Biochemist: The target is a DarT ssDNA thymidine ADP-ribosyltransferase family protein from Aeromonas: MLQTIVARRDITNIYHFTKISNLQSILKNGILPRNFLEYNEINFSFNDQVRADNRVDCSSFSISHPNYKMFYPCRLNDPSSDWAVLSFNPSIIWEKNALFYPTNAASNTERFRPENEHQGVVALEAMFAEREGLPTRIIRELKNNEPSDVQAEVMIEGSIEPKYITNVFIDELTKIKNLDNIRIIAQQNPNFRFYHFGPLFYPRHDYKHLR

The starting design is a 69-residue minibinder: KKKLSAKGIAKKMKALEMAVFDLMASKEPGTIQKNLQKVQDKLADLSTYELSKKNELKLERIQDFADRQ

Where does it sit?

Structural biologist: Binder helix 1 lies against the target's Tyr68, Tyr72, Pro203, Tyr207 and Arg211, a largely aromatic patch, while helix 3 meets the target's Leu76 and Asn77. All the structures and binding outcomes here are computed, and none is measured.

Biochemist: What does F21M do to the starting binder?

Structural biologist: Predicted affinity falls. Binder Phe21 nestles among target Tyr68, Tyr72, Pro203 and Tyr207. The mutant has no reliable pose, so I can only infer that the ring suits this arrangement.

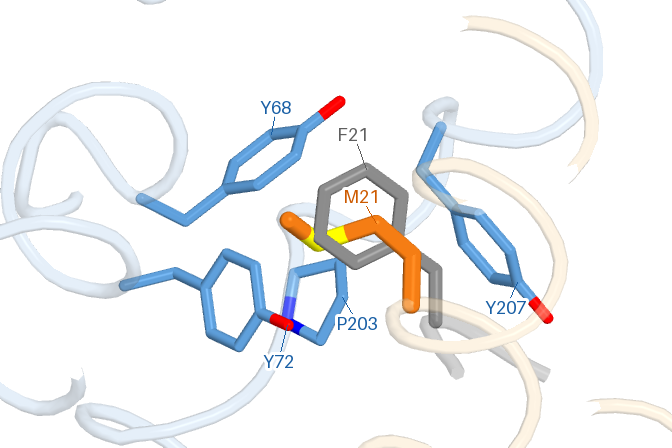
F21M beside target Tyr68, Tyr72, Pro203 and Tyr207, with the old side chain gray, the new one orange and target residues blue. Throughout, dashed lines are the polar contacts of just the one model drawn; a bond that most other predictions lack is treated as absent in the text.

Biochemist: And E17F?

Structural biologist: It ranks worse than the start. Binder Glu17 only grazes target Tyr72. A ring might offer more surface, but the mutant cannot be placed confidently, and the contacts don't explain the loss.

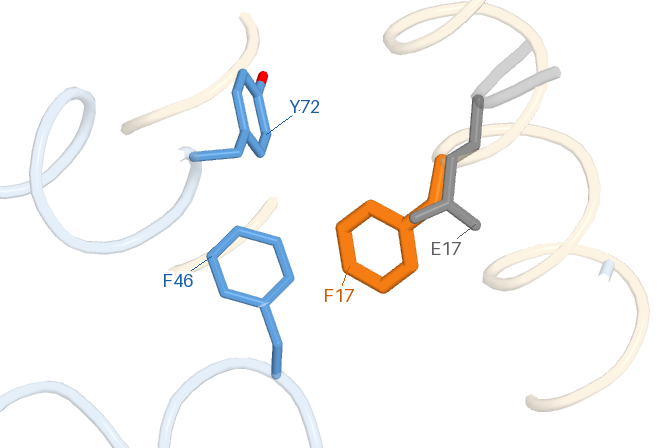
E17F near target Phe46 and Tyr72.

Biochemist: What about M24A/F65I?

Structural biologist: Predicted binding is reduced. Binder Met24 rests on target Tyr72, and binder Phe65 on target Leu76. Both swaps remove nonpolar surface, so either could be responsible.

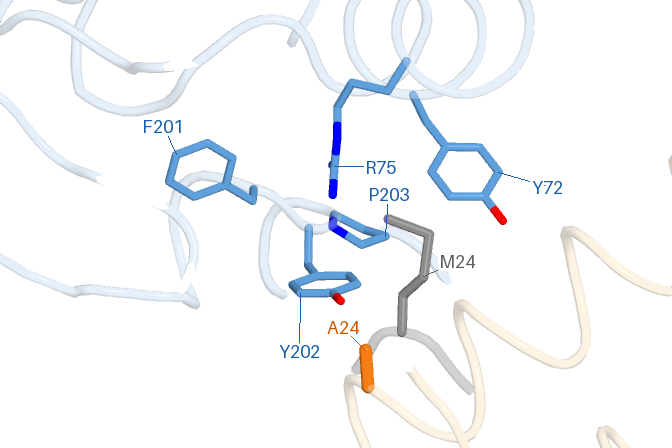
M24A near target Tyr72, Tyr202 and Pro203.

Biochemist: How does the combination E17F/F21M fare?

Structural biologist: It ranks worse, like each swap alone. Both original binder residues reach target Tyr72, and replacing them together yields no dependable pose.

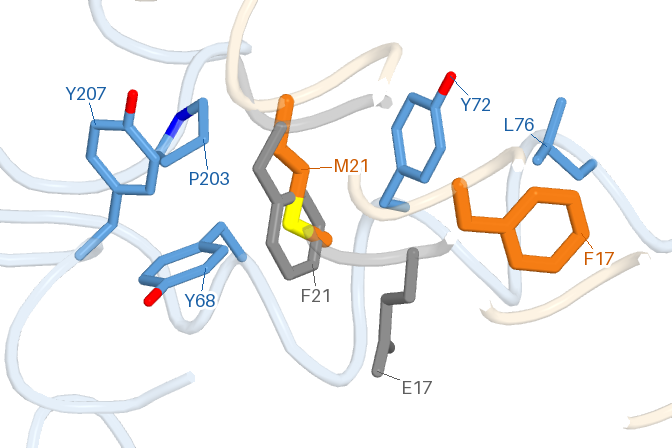
E17F/F21M with target Tyr68, Tyr72, Leu76 and Tyr207.

Biochemist: And M18Q/R68K?

Structural biologist: The pair is predicted to weaken binding. Binder Met18 lies against target Tyr207 and Arg211, packing that polar glutamine may not reproduce. Binder Arg68 sits near target Lys177, and lysine keeps that like charge. I can't separate the two effects.

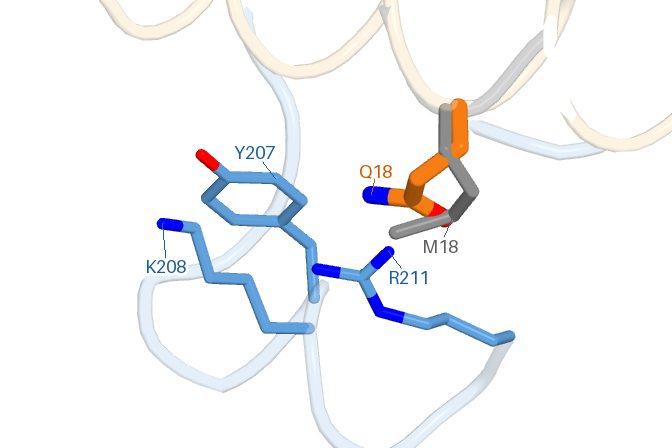
M18Q near target Tyr207, Lys208 and Arg211.

Biochemist: What happens with M24V?

Structural biologist: Predicted affinity falls sharply. Binder Met24 leans on target Tyr72. Valine is shorter and branches next to the backbone, so it plausibly loses reach and suits the helix less well.

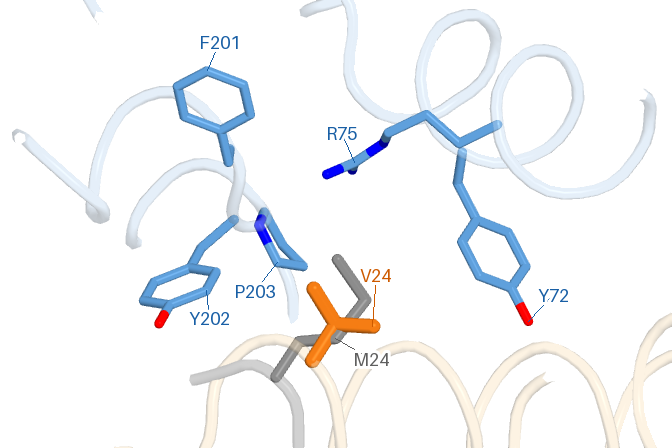
M24V beside target Tyr72, Tyr202 and Pro203.

Biochemist: And D22V?

Structural biologist: Predicted binding is reduced, so the start remains the current lead. Binder Asp22 hydrogen-bonds to target Tyr207, which valine's side chain cannot do. That is the likely cost.

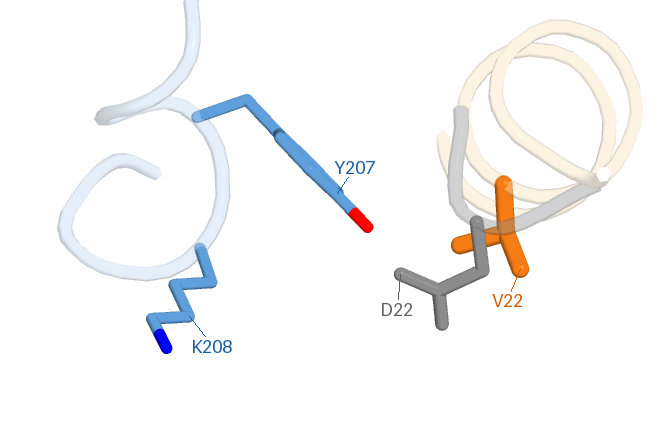
D22V near target Tyr207 and Lys208.

Biochemist: What does E17F/M18D/V20H give?

Structural biologist: Predicted affinity rises, and this mutant becomes the current lead. Binder Phe17 now covers target Tyr72 and Leu76. His20 keeps valine's packing against that tyrosine and adds a hydrogen bond to it. Binder Asp18 gives up methionine's packing and just brushes target Arg211.

The pose also shifts. On binder helix 3, Lys54 meets target Asn77, Leu57 meets target Pro79, and Arg61 forms a salt bridge with target Asp82. Since E17F alone ranks worse, the other swaps matter, but none can take sole credit.

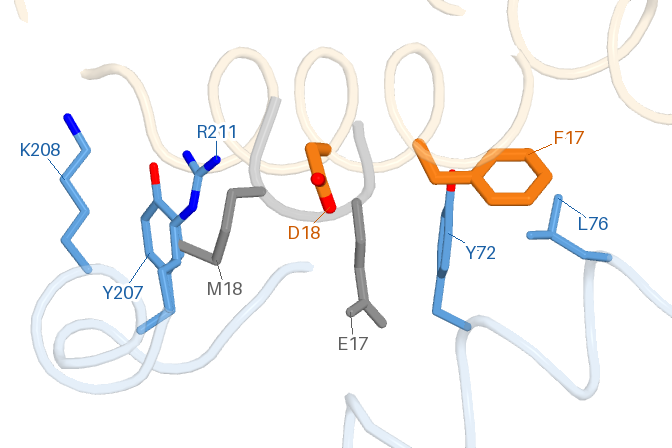
E17F/M18D with target Tyr72, Leu76, Tyr207 and Arg211.

Biochemist: From that lead, what does F17W do?

Structural biologist: It ranks far worse, with no trustworthy pose. Binder Phe17 fits against target Tyr72 and Leu76, where the larger indole may lack room.

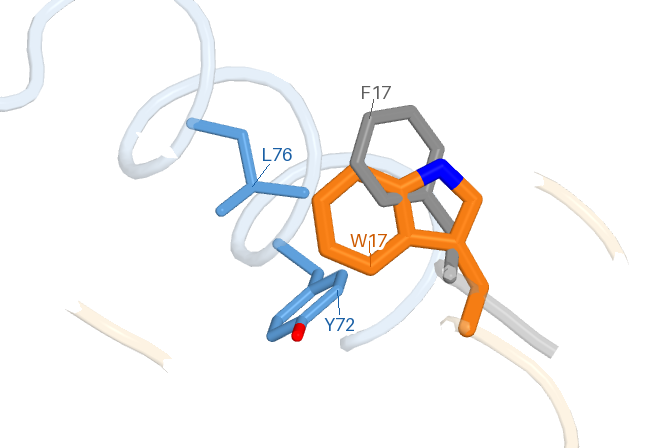
F17W beside target Tyr72 and Leu76.

Biochemist: And F17Y/D22L/F65I?

Structural biologist: Predicted binding is greatly reduced. In the current lead, Asp22 hydrogen-bonds to target Tyr207 and pairs with target Arg211, and leucine can do neither. Binder Phe65, now against target Leu173 and Tyr202, loses its ring, while binder Phe17 gains a hydroxyl at a largely nonpolar contact. Any of these could contribute.

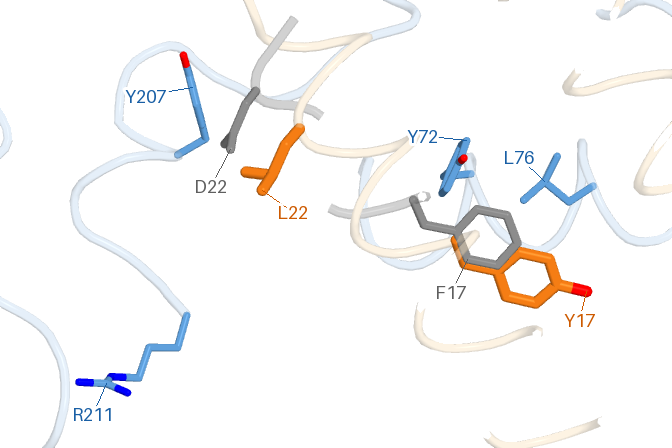
F17Y/D22L with target Tyr72, Leu76, Tyr207 and Arg211.

Biochemist: How about M24E/K54A/R61M?

Structural biologist: Predicted affinity falls steeply. A charge replaces binder Met24 amid target Tyr72, Tyr202 and Pro203. The other swaps remove the binder groups that hydrogen-bond to target Asn77's backbone and pair with target Asp82. How the cost divides is unclear.

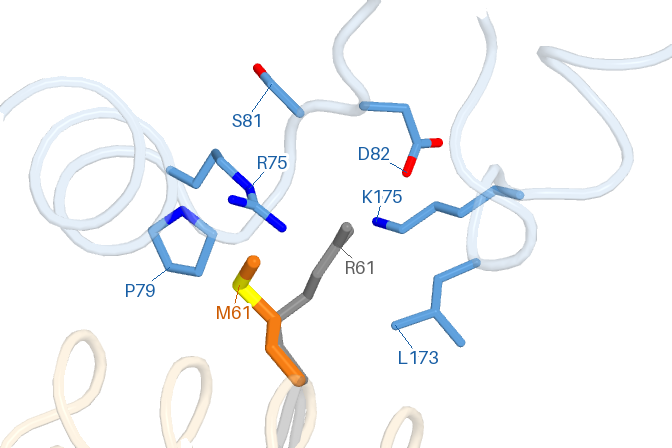
R61M, laid onto the earlier design's pose, near target Pro79, Asp82 and Lys175.

Biochemist: And M24W?

Structural biologist: It is predicted to weaken binding greatly. Flexible binder Met24 fits among target Tyr72, Tyr202 and Pro203. A rigid double ring probably crowds them, though no reliable pose confirms it.

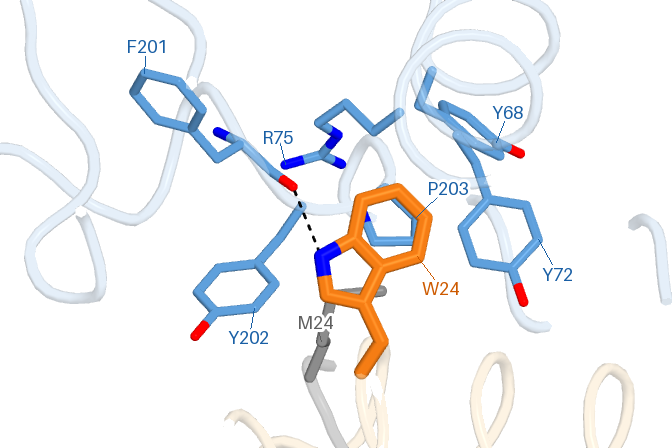
M24W among target Tyr72, Phe201, Tyr202 and Pro203.

Biochemist: What about M24L/K54R?

Structural biologist: Predicted binding is essentially unchanged, and neither swap is kept. Binder Leu24 retains target Tyr202 and Pro203 but loses Tyr72, binder Arg54 hardly reaches target Asn77, and binder Phe65 leaves target Tyr202. New contacts may compensate: binder Arg61 and Ile62 meet target Leu76, and binder Arg68 hydrogen-bonds to target Leu173's backbone.

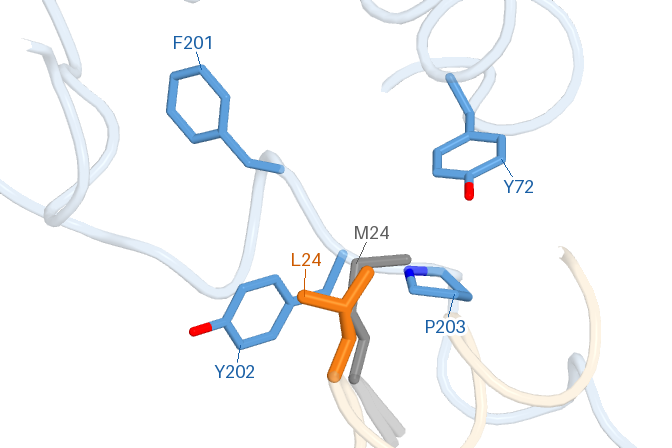
M24L beside target Tyr72, Tyr202 and Pro203.

Biochemist: And R61H?

Structural biologist: It ranks about the same, so the lead keeps Arg61. Histidine rests on target Pro79, giving up the salt bridge to target Asp82 but also escaping the like charge of target Lys175. Those changes may offset each other. Binder Lys54 also loses its packing against target Asn77.

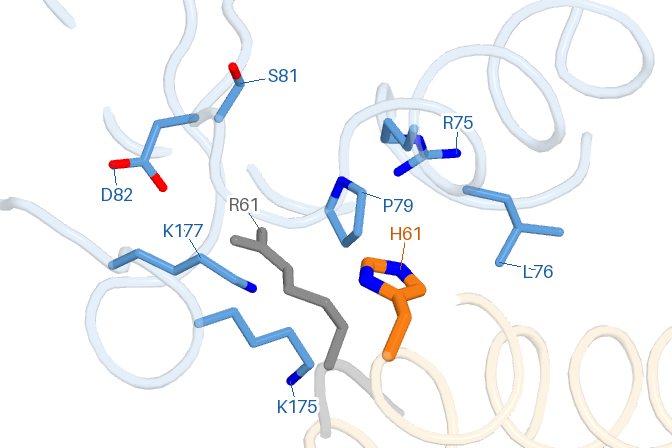
R61H near target Pro79, Asp82 and Lys175.

Biochemist: What does H20L/L57W do?

Structural biologist: Predicted affinity falls a long way. Leucine cannot make binder His20's hydrogen bond to target Tyr72, and tryptophan may be too bulky where binder Leu57 meets target Pro79. Neither effect is isolated.

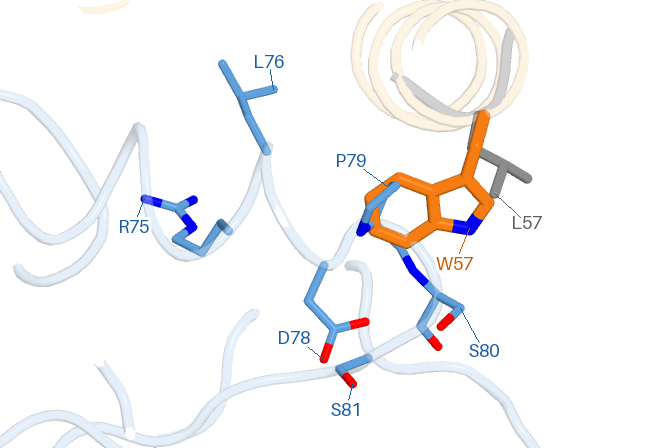
L57W, laid onto the earlier design's pose, near target Asp78, Pro79 and Ser80.

Biochemist: And F21M on the current lead?

Structural biologist: Predicted binding is greatly improved, and the swap is carried forward. In this pose binder Phe21 touches target Tyr68, Tyr72 and Pro203. Methionine keeps those and also reaches target Tyr207, although binder Arg68 loses a hydrogen bond to target Glu172's backbone. The same swap ranks worse on the starting design, so perhaps a flexible chain suits the shifted pose and a ring suits the original one.

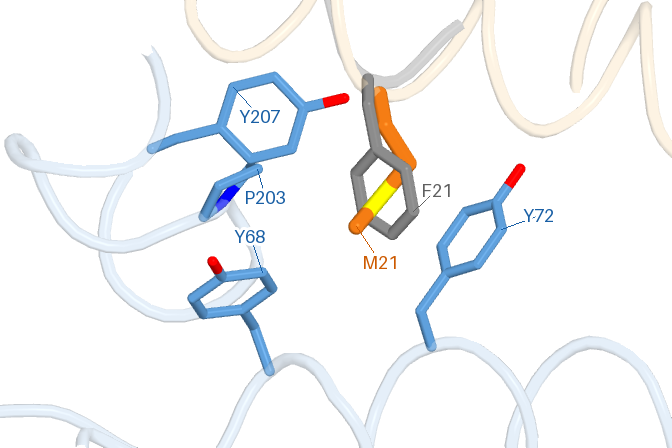
F21M among target Tyr68, Tyr72, Pro203 and Tyr207.

Biochemist: How does R61L fare?

Structural biologist: It ranks far worse and is dropped. Binder Arg61, though near target Lys175, pairs with target Asp82 and both touches target Pro79 and hydrogen-bonds to its backbone. With histidine tolerated in the previous lead, I infer that this spot wants polarity, though not necessarily a salt bridge.

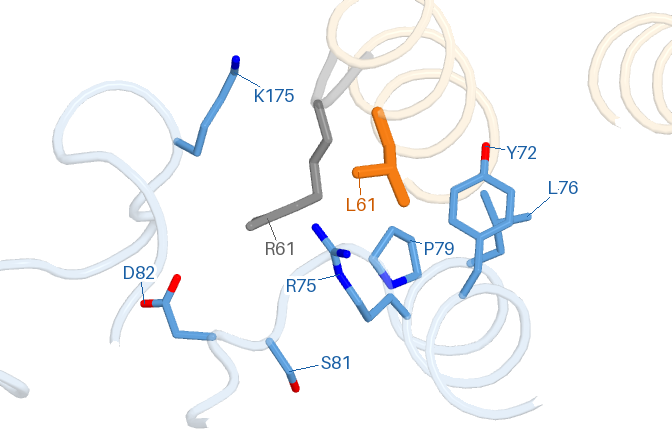
R61L near target Pro79, Ser81, Asp82 and Lys175.

Biochemist: And D18E/K58R?

Structural biologist: The pair is predicted to strengthen binding, and this mutant becomes the current lead. Binder Arg58 keeps lysine's packing against target Leu76 and Pro79 and adds a hydrogen bond to that leucine's backbone. Binder Glu18, like the aspartate, only skims target Tyr207. Binder Arg61 gains hydrogen bonds to the backbones of target Ser81 and Leu173. Meanwhile binder Met21, Lys54 and Arg61 lose packing against target Tyr68, Asn77 and Pro79, respectively. The contacts hint at K58R, but no mutant separates the swaps.

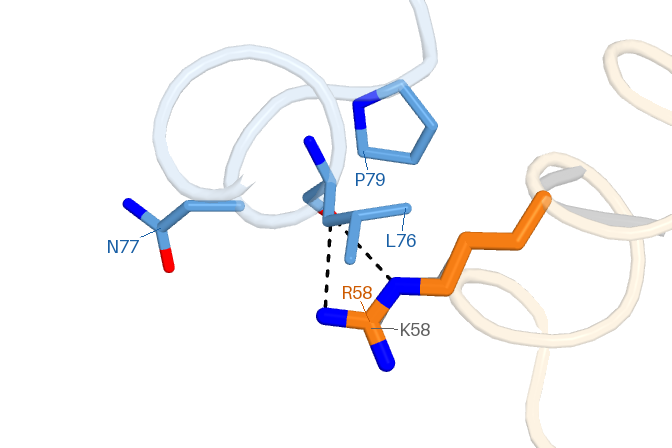
K58R beside target Leu76, Asn77 and Pro79.

Biochemist: Which design ranks best overall?

Structural biologist: That one, carrying E17F/M18E/V20H/F21M/K58R. It ranks far better than the start, with a confidently predicted interface: KKKLSAKGIAKKMKALFEAHMDLMASKEPGTIQKNLQKVQDKLADLSTYELSKKNELRLERIQDFADRQ

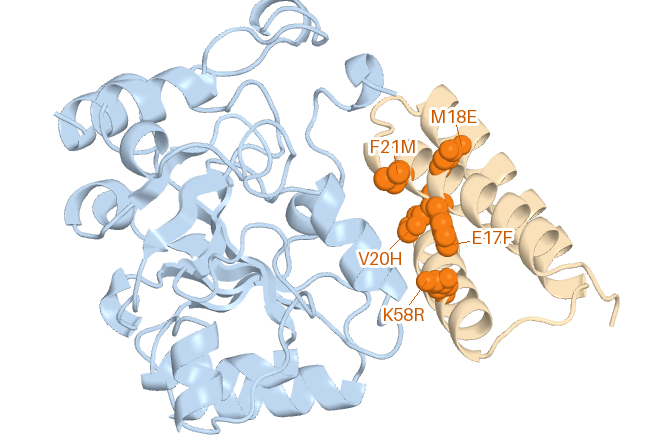
The whole final complex, with the target pale blue, the binder pale orange and side chains that differ from the start as orange spheres.

Biochemist: So what does this target want from a binder?

Structural biologist: On binder helix 1, the predictions favor surrounding target Tyr72 with Phe17, a hydrogen-bonding His20, and flexible Met21 and Met24, both of which also reach target Pro203. They favor keeping binder Asp22 for target Tyr207 and Arg211.

On helix 3, they favor long hydrogen-bond donors at binder positions 54, 58 and 61, facing the target's stretch from Leu76 to Asp82. Binder Leu57 supplies nonpolar packing against target Pro79, and binder Phe65 against target Leu173 and Tyr202, though neither is varied alone.

They disfavor tryptophan at binder positions 17 and 24, valine at 22 and 24, and leucine at 61. Phe17 and Met21 are favored only in designs with the shifted pose, so each swap needs judging alongside its neighbors.